A protein surface that mixes nonpolar side chains, charged groups and exposed backbone poses a problem of exchange: a binder must displace the water there and offer something better in return. Our example is the protein with UniProt accession P40896, or the portion of it given here.

Target sequence: MLMPKSVALLRIRYTLEAALARGFTTVRDCGGAEGFLKAEIRQGSLNGPRLITCGHAISQTGGHGDLRSGALPASAFDSCSCHFGQVGVVADGVPECYKAAREEFRRGADFIKIMGGGGVASPTDKISNKQFCDDEIKALVDVANSYHTYVTAHAYTAEAIQNCIKLGVKGIEHGNLLDERTAELMAELGCYLTPTLVTYKVMGSDQFSAFLGPENSRKNTEVLYKGIDAMKIAQKKKVKICFGSDLLGPLYGYQTQEFRIRGKVQTTQEILLSATVTPAEMNGLGDKLGQIKPGFIADLLMMKSNPLDDITILDEPESNILFVMKEGRIY

We begin with this 80-residue minibinder: GSKVRITIYILSPEARELAEKLKEALKELAKELGAKLEVEIRVENGIIKLEVKIDSPEAEKLAEEILKLLFELIKELMEE

Here is the predicted structure of the unmutated complex.
């Protein structure tokens, strides 16, 4: 059920403030957070992390970002609602892809998000689907390149990932079914992977598994078991790995559990770099964010304990974070 | 509570340079507060380990104030 836009906006405020309190001083949103939110945070009207936004995720008709029921007419909705508002838009064909990407940049997007493969929670696609024709992906990449930024793609399977990155997509979200050949290609091309294991763990739990329908539950189970192995492969092949959680709606509070899950497959230093240096570099901010050194923006956490000794303290932020600083201000 | 020990870890690729600046600033802070502070700084593999020992009847309260001042000091060093 869609919530009223005014209620969704109030929940966005709470979500942003909570994320900052949990230590996330910068957040990259892959659908739903629009450019006006960045301005409100910058002005101080909202307390929240620095936002890096794509606006809406761009999907083909019937793709992962197209959440319309197959029983509805094509004109019923172009996207769905979430904490951050409308998540996606639909574009088919090269001219529509040009227009959709340019519209997101006009509205303040920092990068383009596309649905390059099928998803778990969408009603009309399969995880095995490749989405978009090659010329459509190339069109989206061309627009992002003209704005001196990048395209990142939702993709699970090795085939979908390889197709996207060969056409110039720089980032892959999730990638749970990544194989060794694909990881080698990502490393060769300098691509970034953002695994999001916590969302599959949470959605598969007893508390939330009924939220998915039977088909979506099967899709979720498949990607949960494979995602840890894919991260091991990516780490072994030296793929650039960023930190992400991909939590929807009321699940956003579980985002710090990603630190705990990653502790099973990455060193504590690798996890910290994935949440600081690597994503700053991906977003062209590697000389301003992600490190404590002169000339960098003062985004800092003061912790009670050393996360290099025990990464799980980051999954307990209320007990372990003493102070959060963003842009020199303590929150 | 008349003695408090604070251990701070800072992950920084410029660890040695930052550690030297922190040491100098902490010496000045100790003079301003008139408190007995013992400071030890180690730098290994891009990690600053800073230990501050406070010997004062109000050590716990002073520890919180020192942590806030250290946080602001790190901010100032980053902002030049």
């Amino acid at each position: 059920m869609l919530m009223p836009k005014s209620v969704a906006l109030l929940r966005i405020r709470y979500t942003l403030e909570a994320a900052l309190a949990r230590g996330f001083t910068t957040v990259r949103d892959c659908g739903g957070a629009e450019g006006f939110l960045k301005a409100e945070i910058r002005q101080g009207s909202l307390n929240g992390p620095r936002l890096i936004t794509c606006g809406h995720a761009i999907s083909q008709t019937g793709g992962h970002g197209d959440l319309r029921s197959g029983a509805l007419p094509a004109s019923a909705f172009d996207s769905c609602s979430c904490h951050f508002g409308q998540v996606g838009v639909v574009a088919d064909g090269v001219p529509e892809c040009y227009k959709a990407a340019r519209e997101e940049f006009r509205r303040g997007a920092d990068f383009i998000k596309i649905m390059g493969g099928g998803g778990v929670a969408s009603p009309t696609d399969k995880i095995s689907n490749k989405q978009f024709c090659d010329d459509e992906i190339k069109a989206l990449v061309d627009v992002a390149n003209s704005y001196h930024t990048y395209v990142t793609a939702h993709a699970y399977t090795a085939e979908a990932i390889q197709n996207c990155i060969k056409l110039g997509v720089k980032g892959i979200e999730h990638g749970n079914l990544l194989d060794e050949r694909t990881a080698e290609l990502m490393a060769e091309l300098g691509c970034y992977l953002t695994p999001t294991l916590v969302t599959y763990k949470v959605m598969g739990s007893d508390q939330f598994s009924a939220f998915l329908g039977p088909e979506n539950s099967r899709k979720n189970t498949e990607v949960l078991y494979k995602g840890i192995d894919a991260m091991k492969i990516a780490q072994k092949k030296k793929v650039k790995i960023c930190f992400g959680s991909d939590l929807l709606g009321p699940l956003y509070g579980y985002q710090t559990q990603e630190f705990r899950i990653r502790g099973k497959v990455q060193t504590t230093q690798e996890i910290l770099l994935s949440a600081t240096v690597t994503p700053a570099e991906m977003n062209g901010l590697g000389d301003k964010l992600g490190q404590i050194k002169p000339g960098f923006i003062a985004d800092l956490l003061m912790m009670k304990s050393n996360p290099l000794d025990d990464i799980t303290i980051l999954d307990e932020p209320e007990s372990n974070i003493l102070f959060v600083m963003k842009e020199g201000r303590i929150y | 509570g008349s003695k408090v020990r604070i251990t701070i870890y800072i992950l920084s690729p410029e660890a040695r340079e930052l550690a030297e600046k922190l040491k100098e600033a902490l010496k000045e802070l100790a003079k301003e507060l008139g408190a007995k502070l013992e400071v030890e700084i180690r730098v290994e593999n891009g990690i600053i380990k800073l230990e501050v020992k406070i010997d004062s009847p109000e050590a716990e309260k002073l520890a919180e104030e020192i942590l806030k001042l250290l946080f602001e000091l790190i901010k100032e060093l980053m902002e030049e």

All structures and binding effects below are computed estimates, and only experiments could confirm them. Each variant is made from, and compared with, the best design so far, called the incumbent. The starting design has no reliably predicted placement on the target.

The first variant is Lys21→Tyr/Lys75→Met, with one swap in each binder helix. Neither lysine has contacts we can assign. Once these swaps are made, the binder is predicted to grip the target just as poorly as the incumbent does. It still finds no definite position, so there is no interface to interpret, and we keep the starting design.

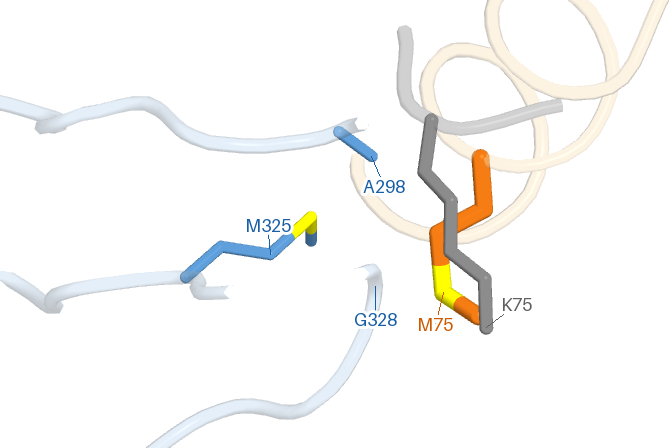
Binder swap Lys75→Met is shown with target Ala298, Met325 and Gly328, with the old side chain in gray, the new one in orange and target residues in blue. These views use one predicted model apiece and draw its polar contacts as dashes; some don't hold up in repeat predictions, and the text doesn't count them.

Next comes Ser12→Pro/Pro13→Gly/Ala15→Ser, in the loop between the binder's first strand and first helix. Again, the old residues have no assignable partners. The predicted effect on binding is strongly favorable, and this variant becomes the incumbent. Binder Pro12 rests against target Thr276 and forms a backbone-to-backbone hydrogen bond with target Ile292. Gly13 grazes target Gln291 and Ile292, while Ser15 brushes target Lys293 and Pro294. Moving the rigid proline and following it with a flexible glycine may let the loop present its backbone to the target, though no single swap can take the credit.

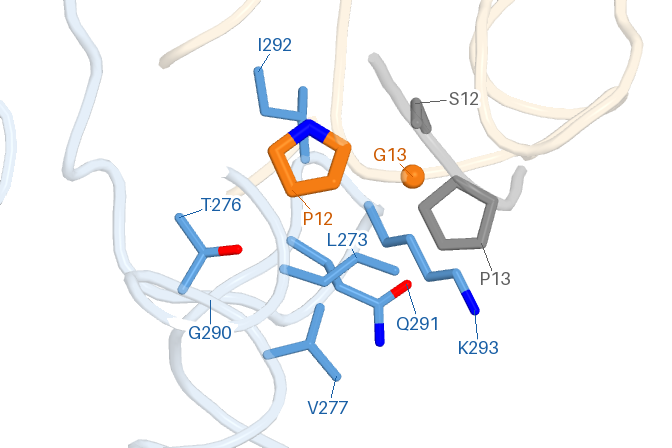
Binder swaps Ser12→Pro/Pro13→Gly are shown with target residues including Thr276, Gln291, Ile292 and Lys293.

Three changes are now made to the binder's helices: Arg16→Pro/Lys68→Met/Lys75→Tyr. Arg16 and Lys68 have no lasting contacts, but Lys75 lies against target Ala298, Met325 and Gly328 and hydrogen-bonds to the Gly328 backbone. The computed outcome for binding is a decline, so the incumbent stays. The variant cannot be placed reliably. Proline may disturb the start of the first helix, or tyrosine may fail to replace lysine's hydrogen bond.

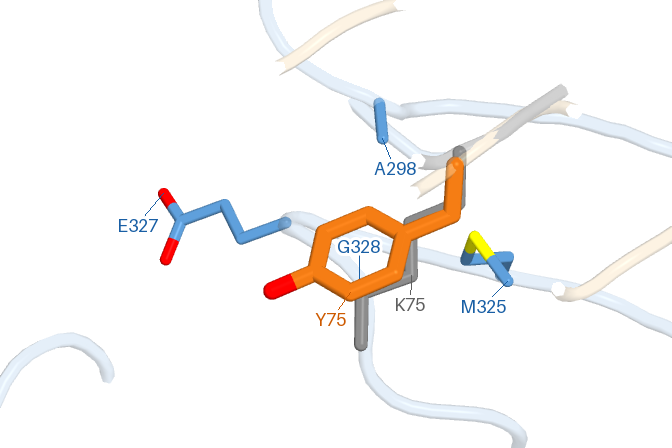
Binder swap Lys75→Tyr is shown beside target Ala298, Met325, Glu327 and Gly328.

Consider Pro12→Leu/Leu77→Met/Met78→Phe. Binder Pro12 meets target Thr276 and Ile292. Near the end of the second helix, Leu77 skims target Pro294, while Met78 nestles among target Ile292, Phe296, Ala298 and Leu300, its backbone bonded to that of Gly295. This variant's modelled engagement with the target likely remains steady, and it is not adopted. The backbone bonds survive and each new side chain reaches further, Leu12 to target Leu272, Met77 to Ile292 and Lys293, and Phe78 to Ile297. However, binder Phe71 and Ile74 both let go of target Leu300, so gains and losses may cancel.

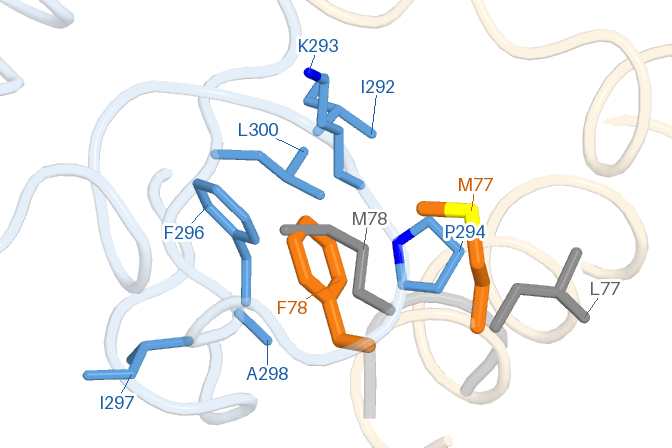
Binder swaps Leu77→Met/Met78→Phe are shown with target residues including Ile292, Pro294, Phe296 and Leu300.

Leu11→Phe alters the end of the binder's first strand, where leucine touches target Leu308. The variant's predicted grip is tighter than before, and it becomes the incumbent. Phe11 keeps that contact and also reaches target Gln269, Leu272 and Leu273. In this pose, the larger ring probably spans a mostly nonpolar gap that leucine leaves open.

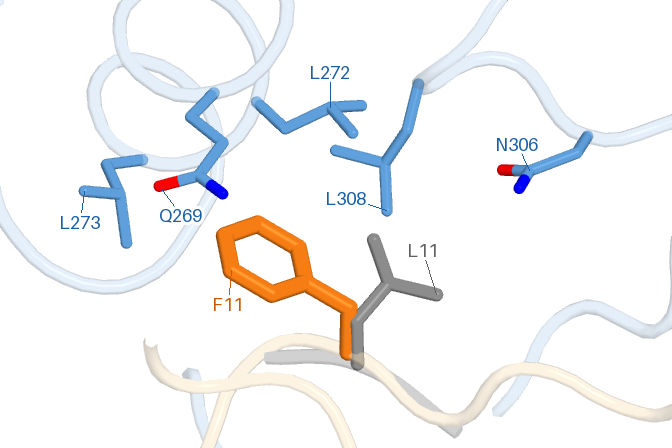
Binder swap Leu11→Phe is shown among target Gln269, Leu272, Leu273, Asn306 and Leu308.

In Lys3→Glu/Arg5→Glu/Lys75→Tyr, two first-strand residues with no stable target partners reverse their charge, and the lysine beside target Ala298, Met325 and Gly328 turns aromatic. Once these swaps are made, the binder is expected to hold the target more loosely than the incumbent does, so they are dropped. The glutamates find no partners either, and Tyr75 keeps lysine's neighbors. Elsewhere, some contacts form, but binder Pro12, Glu17 and Leu18 lose target Thr276, Pro294 and Ile292, respectively. We cannot separate the effect of the charges from that of the tyrosine.

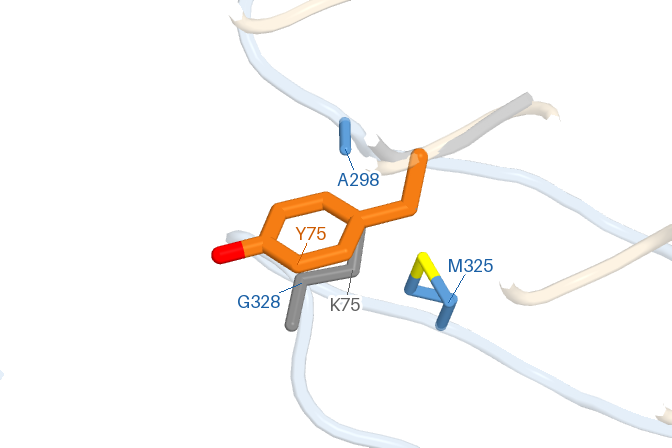
Binder swap Lys75→Tyr is shown next to target Ala298, Met325 and Gly328.

Now take Glu14→Val/Lys75→Tyr. Glu14, in the binder's loop, only brushes target Lys293, and Lys75 sits as just described. The predicted effect on binding is severely detrimental, and the incumbent stands. Tyr75 retains the same neighbors, Val14 meets target Ile292, and the binder shifts. Its Tyr9 gains a backbone hydrogen bond with target Met303, while its Phe11 leaves target Gln269 and Leu272. The move may sacrifice packing that made phenylalanine useful, and tyrosine may add a cost of its own.

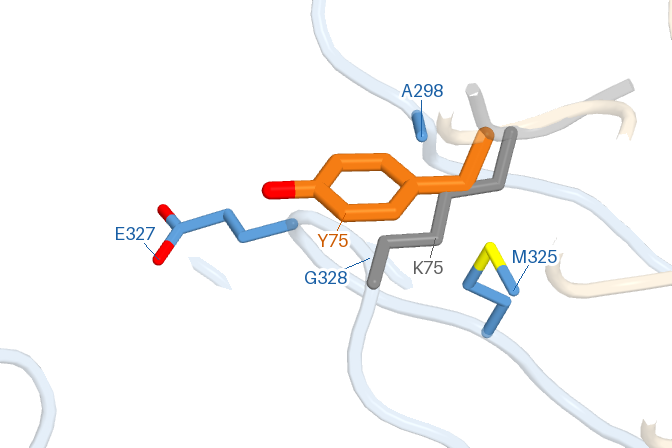
Binder swap Lys75→Tyr is shown with target Ala298, Met325, Glu327 and Gly328.

A single change is made to the binder's second helix: Lys68→Met, at a position with no persistent target contact. The computed outcome for binding is a slight improvement, and the swap is carried forward. Met68 leans on target Phe323, although binder Leu18 loses target Pro294. Methionine's flexible, uncharged side chain suits an aromatic surface, and probably extends the nonpolar interface a little.

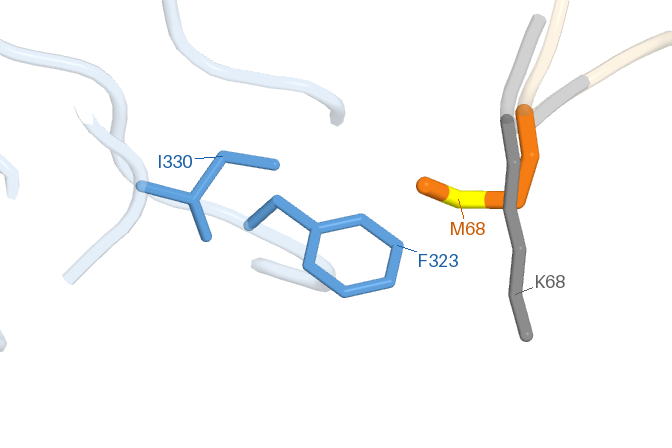
Binder swap Lys68→Met is shown near target Phe323 and Ile330.

Lys75→Tyr now appears alone. In this incumbent, the lysine touches target Ala298, Met325 and Gly328 and donates a hydrogen bond to the Gly328 backbone. The variant's modelled engagement likely fades, so lysine stays. Tyr75 touches the same residues without making the hydrogen bond, and other contacts lapse, including that of binder Glu79 with target Ala298. Lysine plausibly does two jobs, packing with its hydrocarbon stem and bonding with its amino tip. That bond is not seen in every incumbent, however, so it may be only part of the explanation.

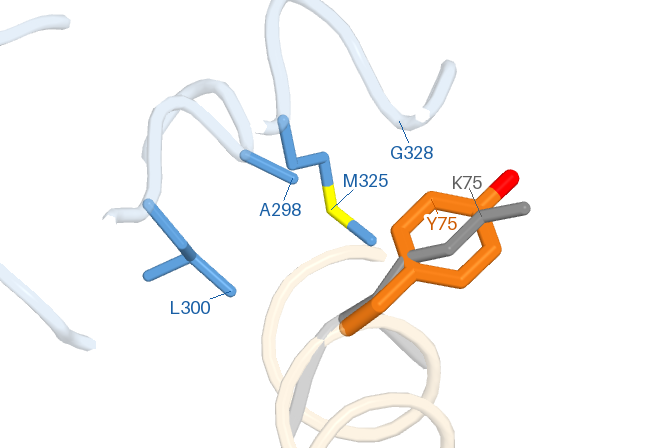
Binder swap Lys75→Tyr is shown among target Ala298, Leu300, Met325 and Gly328.

Ile10→Arg/Gly13→Lys/Glu17→Tyr spans the binder's first strand, loop and first helix. Ile10 presses on target Ile292, Gly13 lightly meets target Gln291 through Lys293, and Glu17 rests on target Pro294. This variant's predicted grip is far looser than before, and it is set aside. No dependable pose remains. Burying a charged arginine against isoleucine would be costly, which makes position 10 a reasonable suspect, but the other swaps could contribute.

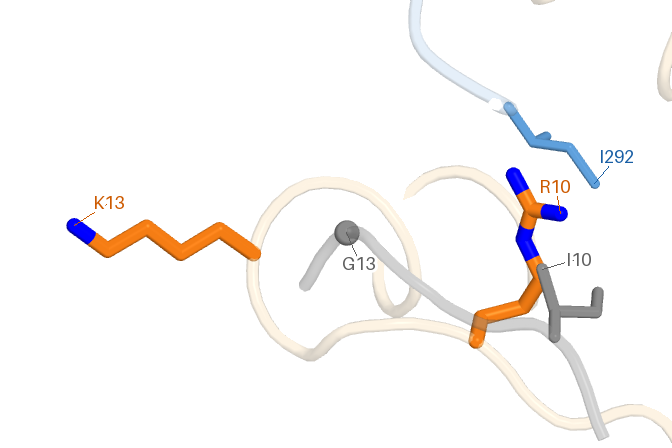
Binder swaps Ile10→Arg/Gly13→Lys are shown near target Ile292, with the old binder overlaid on the new pose.

Lys61→Arg replaces a second-helix residue that has no regular contact with the target. With this swap made, the binder is predicted to grip about as tightly as the incumbent, which we retain. Arg61 finds no partner either. Keeping the same charge away from the interface presumably changes little.

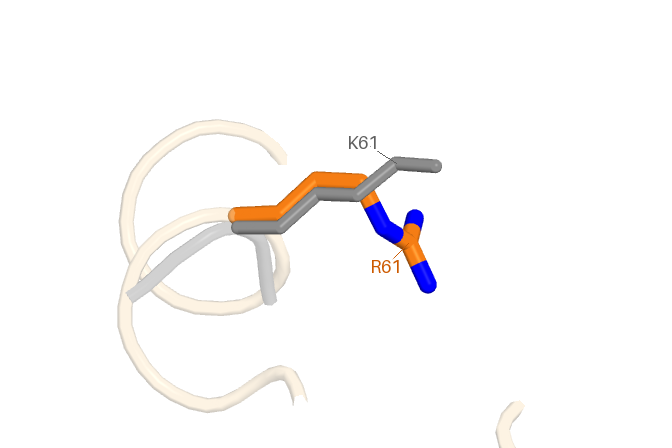
Binder swap Lys61→Arg is shown with no target residue near enough to draw.

The next variant is Phe11→Leu/Glu14→Val. Binder Phe11 contacts target Gln269, Leu272, Leu273 and Leu308, while Glu14 grazes target Lys293. The computed effect on binding is strongly favorable, giving a new incumbent. The binder shifts so that Leu11 forms a backbone hydrogen bond with target Leu301 and lies against Leu301, Met303 and Pro307. Binder Tyr9 pairs its backbone with that of target Met303, Ile8 meets target Met302, and Val14 covers target Ile292. In effect, the binder's first strand pairs with a target strand.

Some of these contacts also appear with Glu14→Val/Lys75→Tyr, suggesting that valine encourages the shift while the smaller leucine accommodates it. Neither swap is tested alone in this background, so the credit belongs to the pair.

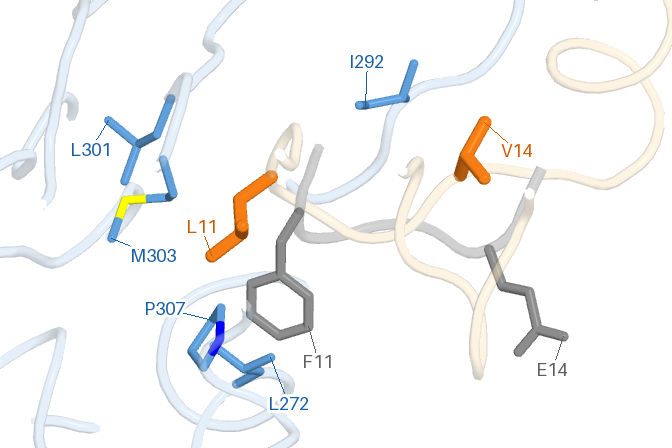
Binder swaps Phe11→Leu/Glu14→Val are shown with target Leu272, Ile292, Leu301, Met303 and Pro307, with the old binder overlaid on the new pose.

One change is made to the binder's loop: Gly13→Arg, where glycine now shares a backbone hydrogen bond with target Ile292. The predicted outcome for binding is essentially no change, and glycine is kept. Arg13 preserves the bond. In this pose, the position seems to work through its backbone, leaving room for a long side chain that adds little.

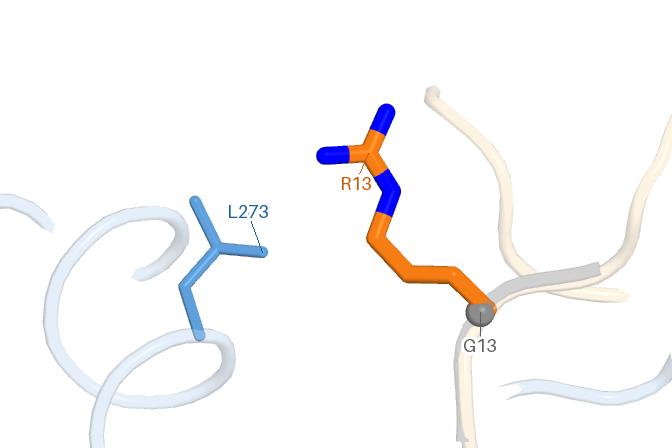
Binder swap Gly13→Arg is shown near target Leu273.

Turn to Leu11→Phe/Arg16→Pro/Lys75→Tyr. Binder Leu11 pairs with target Leu301, Arg16 has no settled partner, and Lys75 bonds to target Gly328. This variant's modelled engagement likely fades sharply, and the incumbent remains. Phe11 returns to target Gln269, Leu272, Leu273 and Leu308, and the backbone bonds to target Leu301 and Met303 disappear. Pro16 makes no lasting contact, and Tyr75 lacks lysine's hydrogen bond. The ring that helped in the earlier pose may now draw the strand out of its pairing, although the other swaps may share the blame.

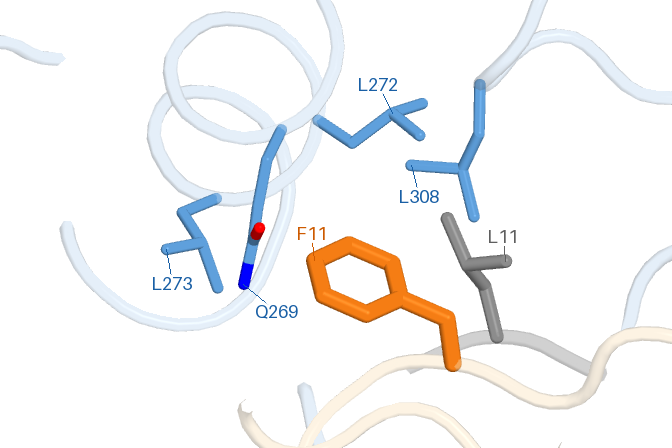
Binder swap Leu11→Phe is shown with target Gln269, Leu272, Leu273 and Leu308, with the old binder overlaid on the new pose.

In Pro12→Thr/Arg16→Pro/Lys75→Tyr, the outgoing loop proline sits against target Thr276, Gly290, Gln291 and Ile292, while binder Arg16 and Lys75 start as above. The variant's predicted grip is much looser than before, and it is discarded. It has no trustworthy placement, so contacts cannot explain the result. Losing proline's constraint may unsettle the loop, but both accompanying swaps also occur in other unsuccessful variants.

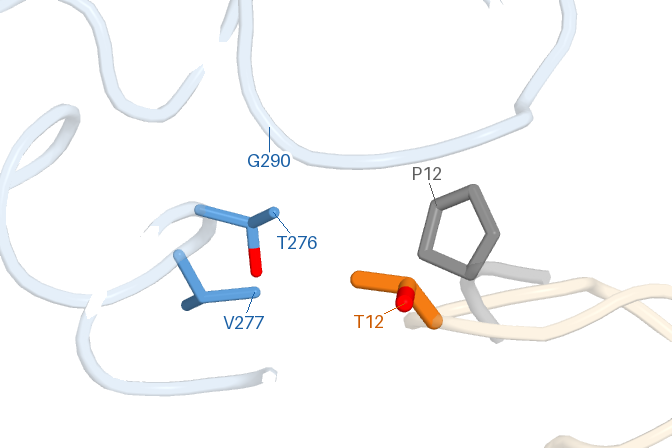
Binder swap Pro12→Thr is shown with target Thr276, Val277 and Gly290, with the old binder overlaid on the new pose.

The best design overall is therefore the incumbent produced by Phe11→Leu/Glu14→Val. Relative to the start, it carries Ser12→Pro/Pro13→Gly/Glu14→Val/Ala15→Ser/Lys68→Met, with position 11 back at leucine. It is predicted to bind far better than the starting design, through a confidently modelled interface.

Final sequence: GSKVRITIYILPGVSRELAEKLKEALKELAKELGAKLEVEIRVENGIIKLEVKIDSPEAEKLAEEILMLLFELIKELMEE

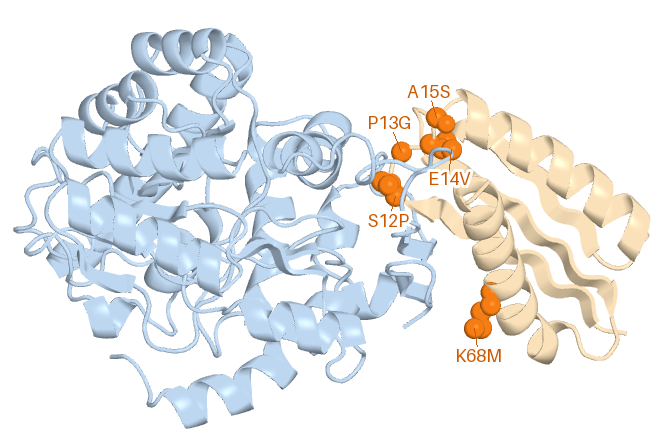
The whole final complex is shown with the target in pale blue, the binder in pale orange and side chains that differ from the start as orange spheres.

What does this target want from a binder? The predictions favor backbone hydrogen bonds surrounded by nonpolar packing. On the binder's first strand, Tyr9 and Leu11 pair with target Met303 and Leu301, while the branched side chains of Ile8 and Ile10 cover target Met302. In the loop, they favor a rigid Pro12 and a small nonpolar Val14, with the backbones of Gly13 and Ser15 bonded to target Ile292.

Along the binder's second helix, the favored design sets nonpolar Leu67, Met68, Phe71, Ile74 and Met78 against a surface that includes target Ile292, Leu300, Met302 and Phe323, with Lys75 reaching the backbone of target Gly328. Several of these positions are never varied, so their roles rest on modelled contacts alone.

The predictions argue against tyrosine at binder position 75. Less certainly, because the swaps come in groups, they disfavor arginine at 10, threonine at 12, proline at 16, and phenylalanine at 11 once the strands are paired. Extra bulk appears to help only where it reaches new surface without displacing what already fits.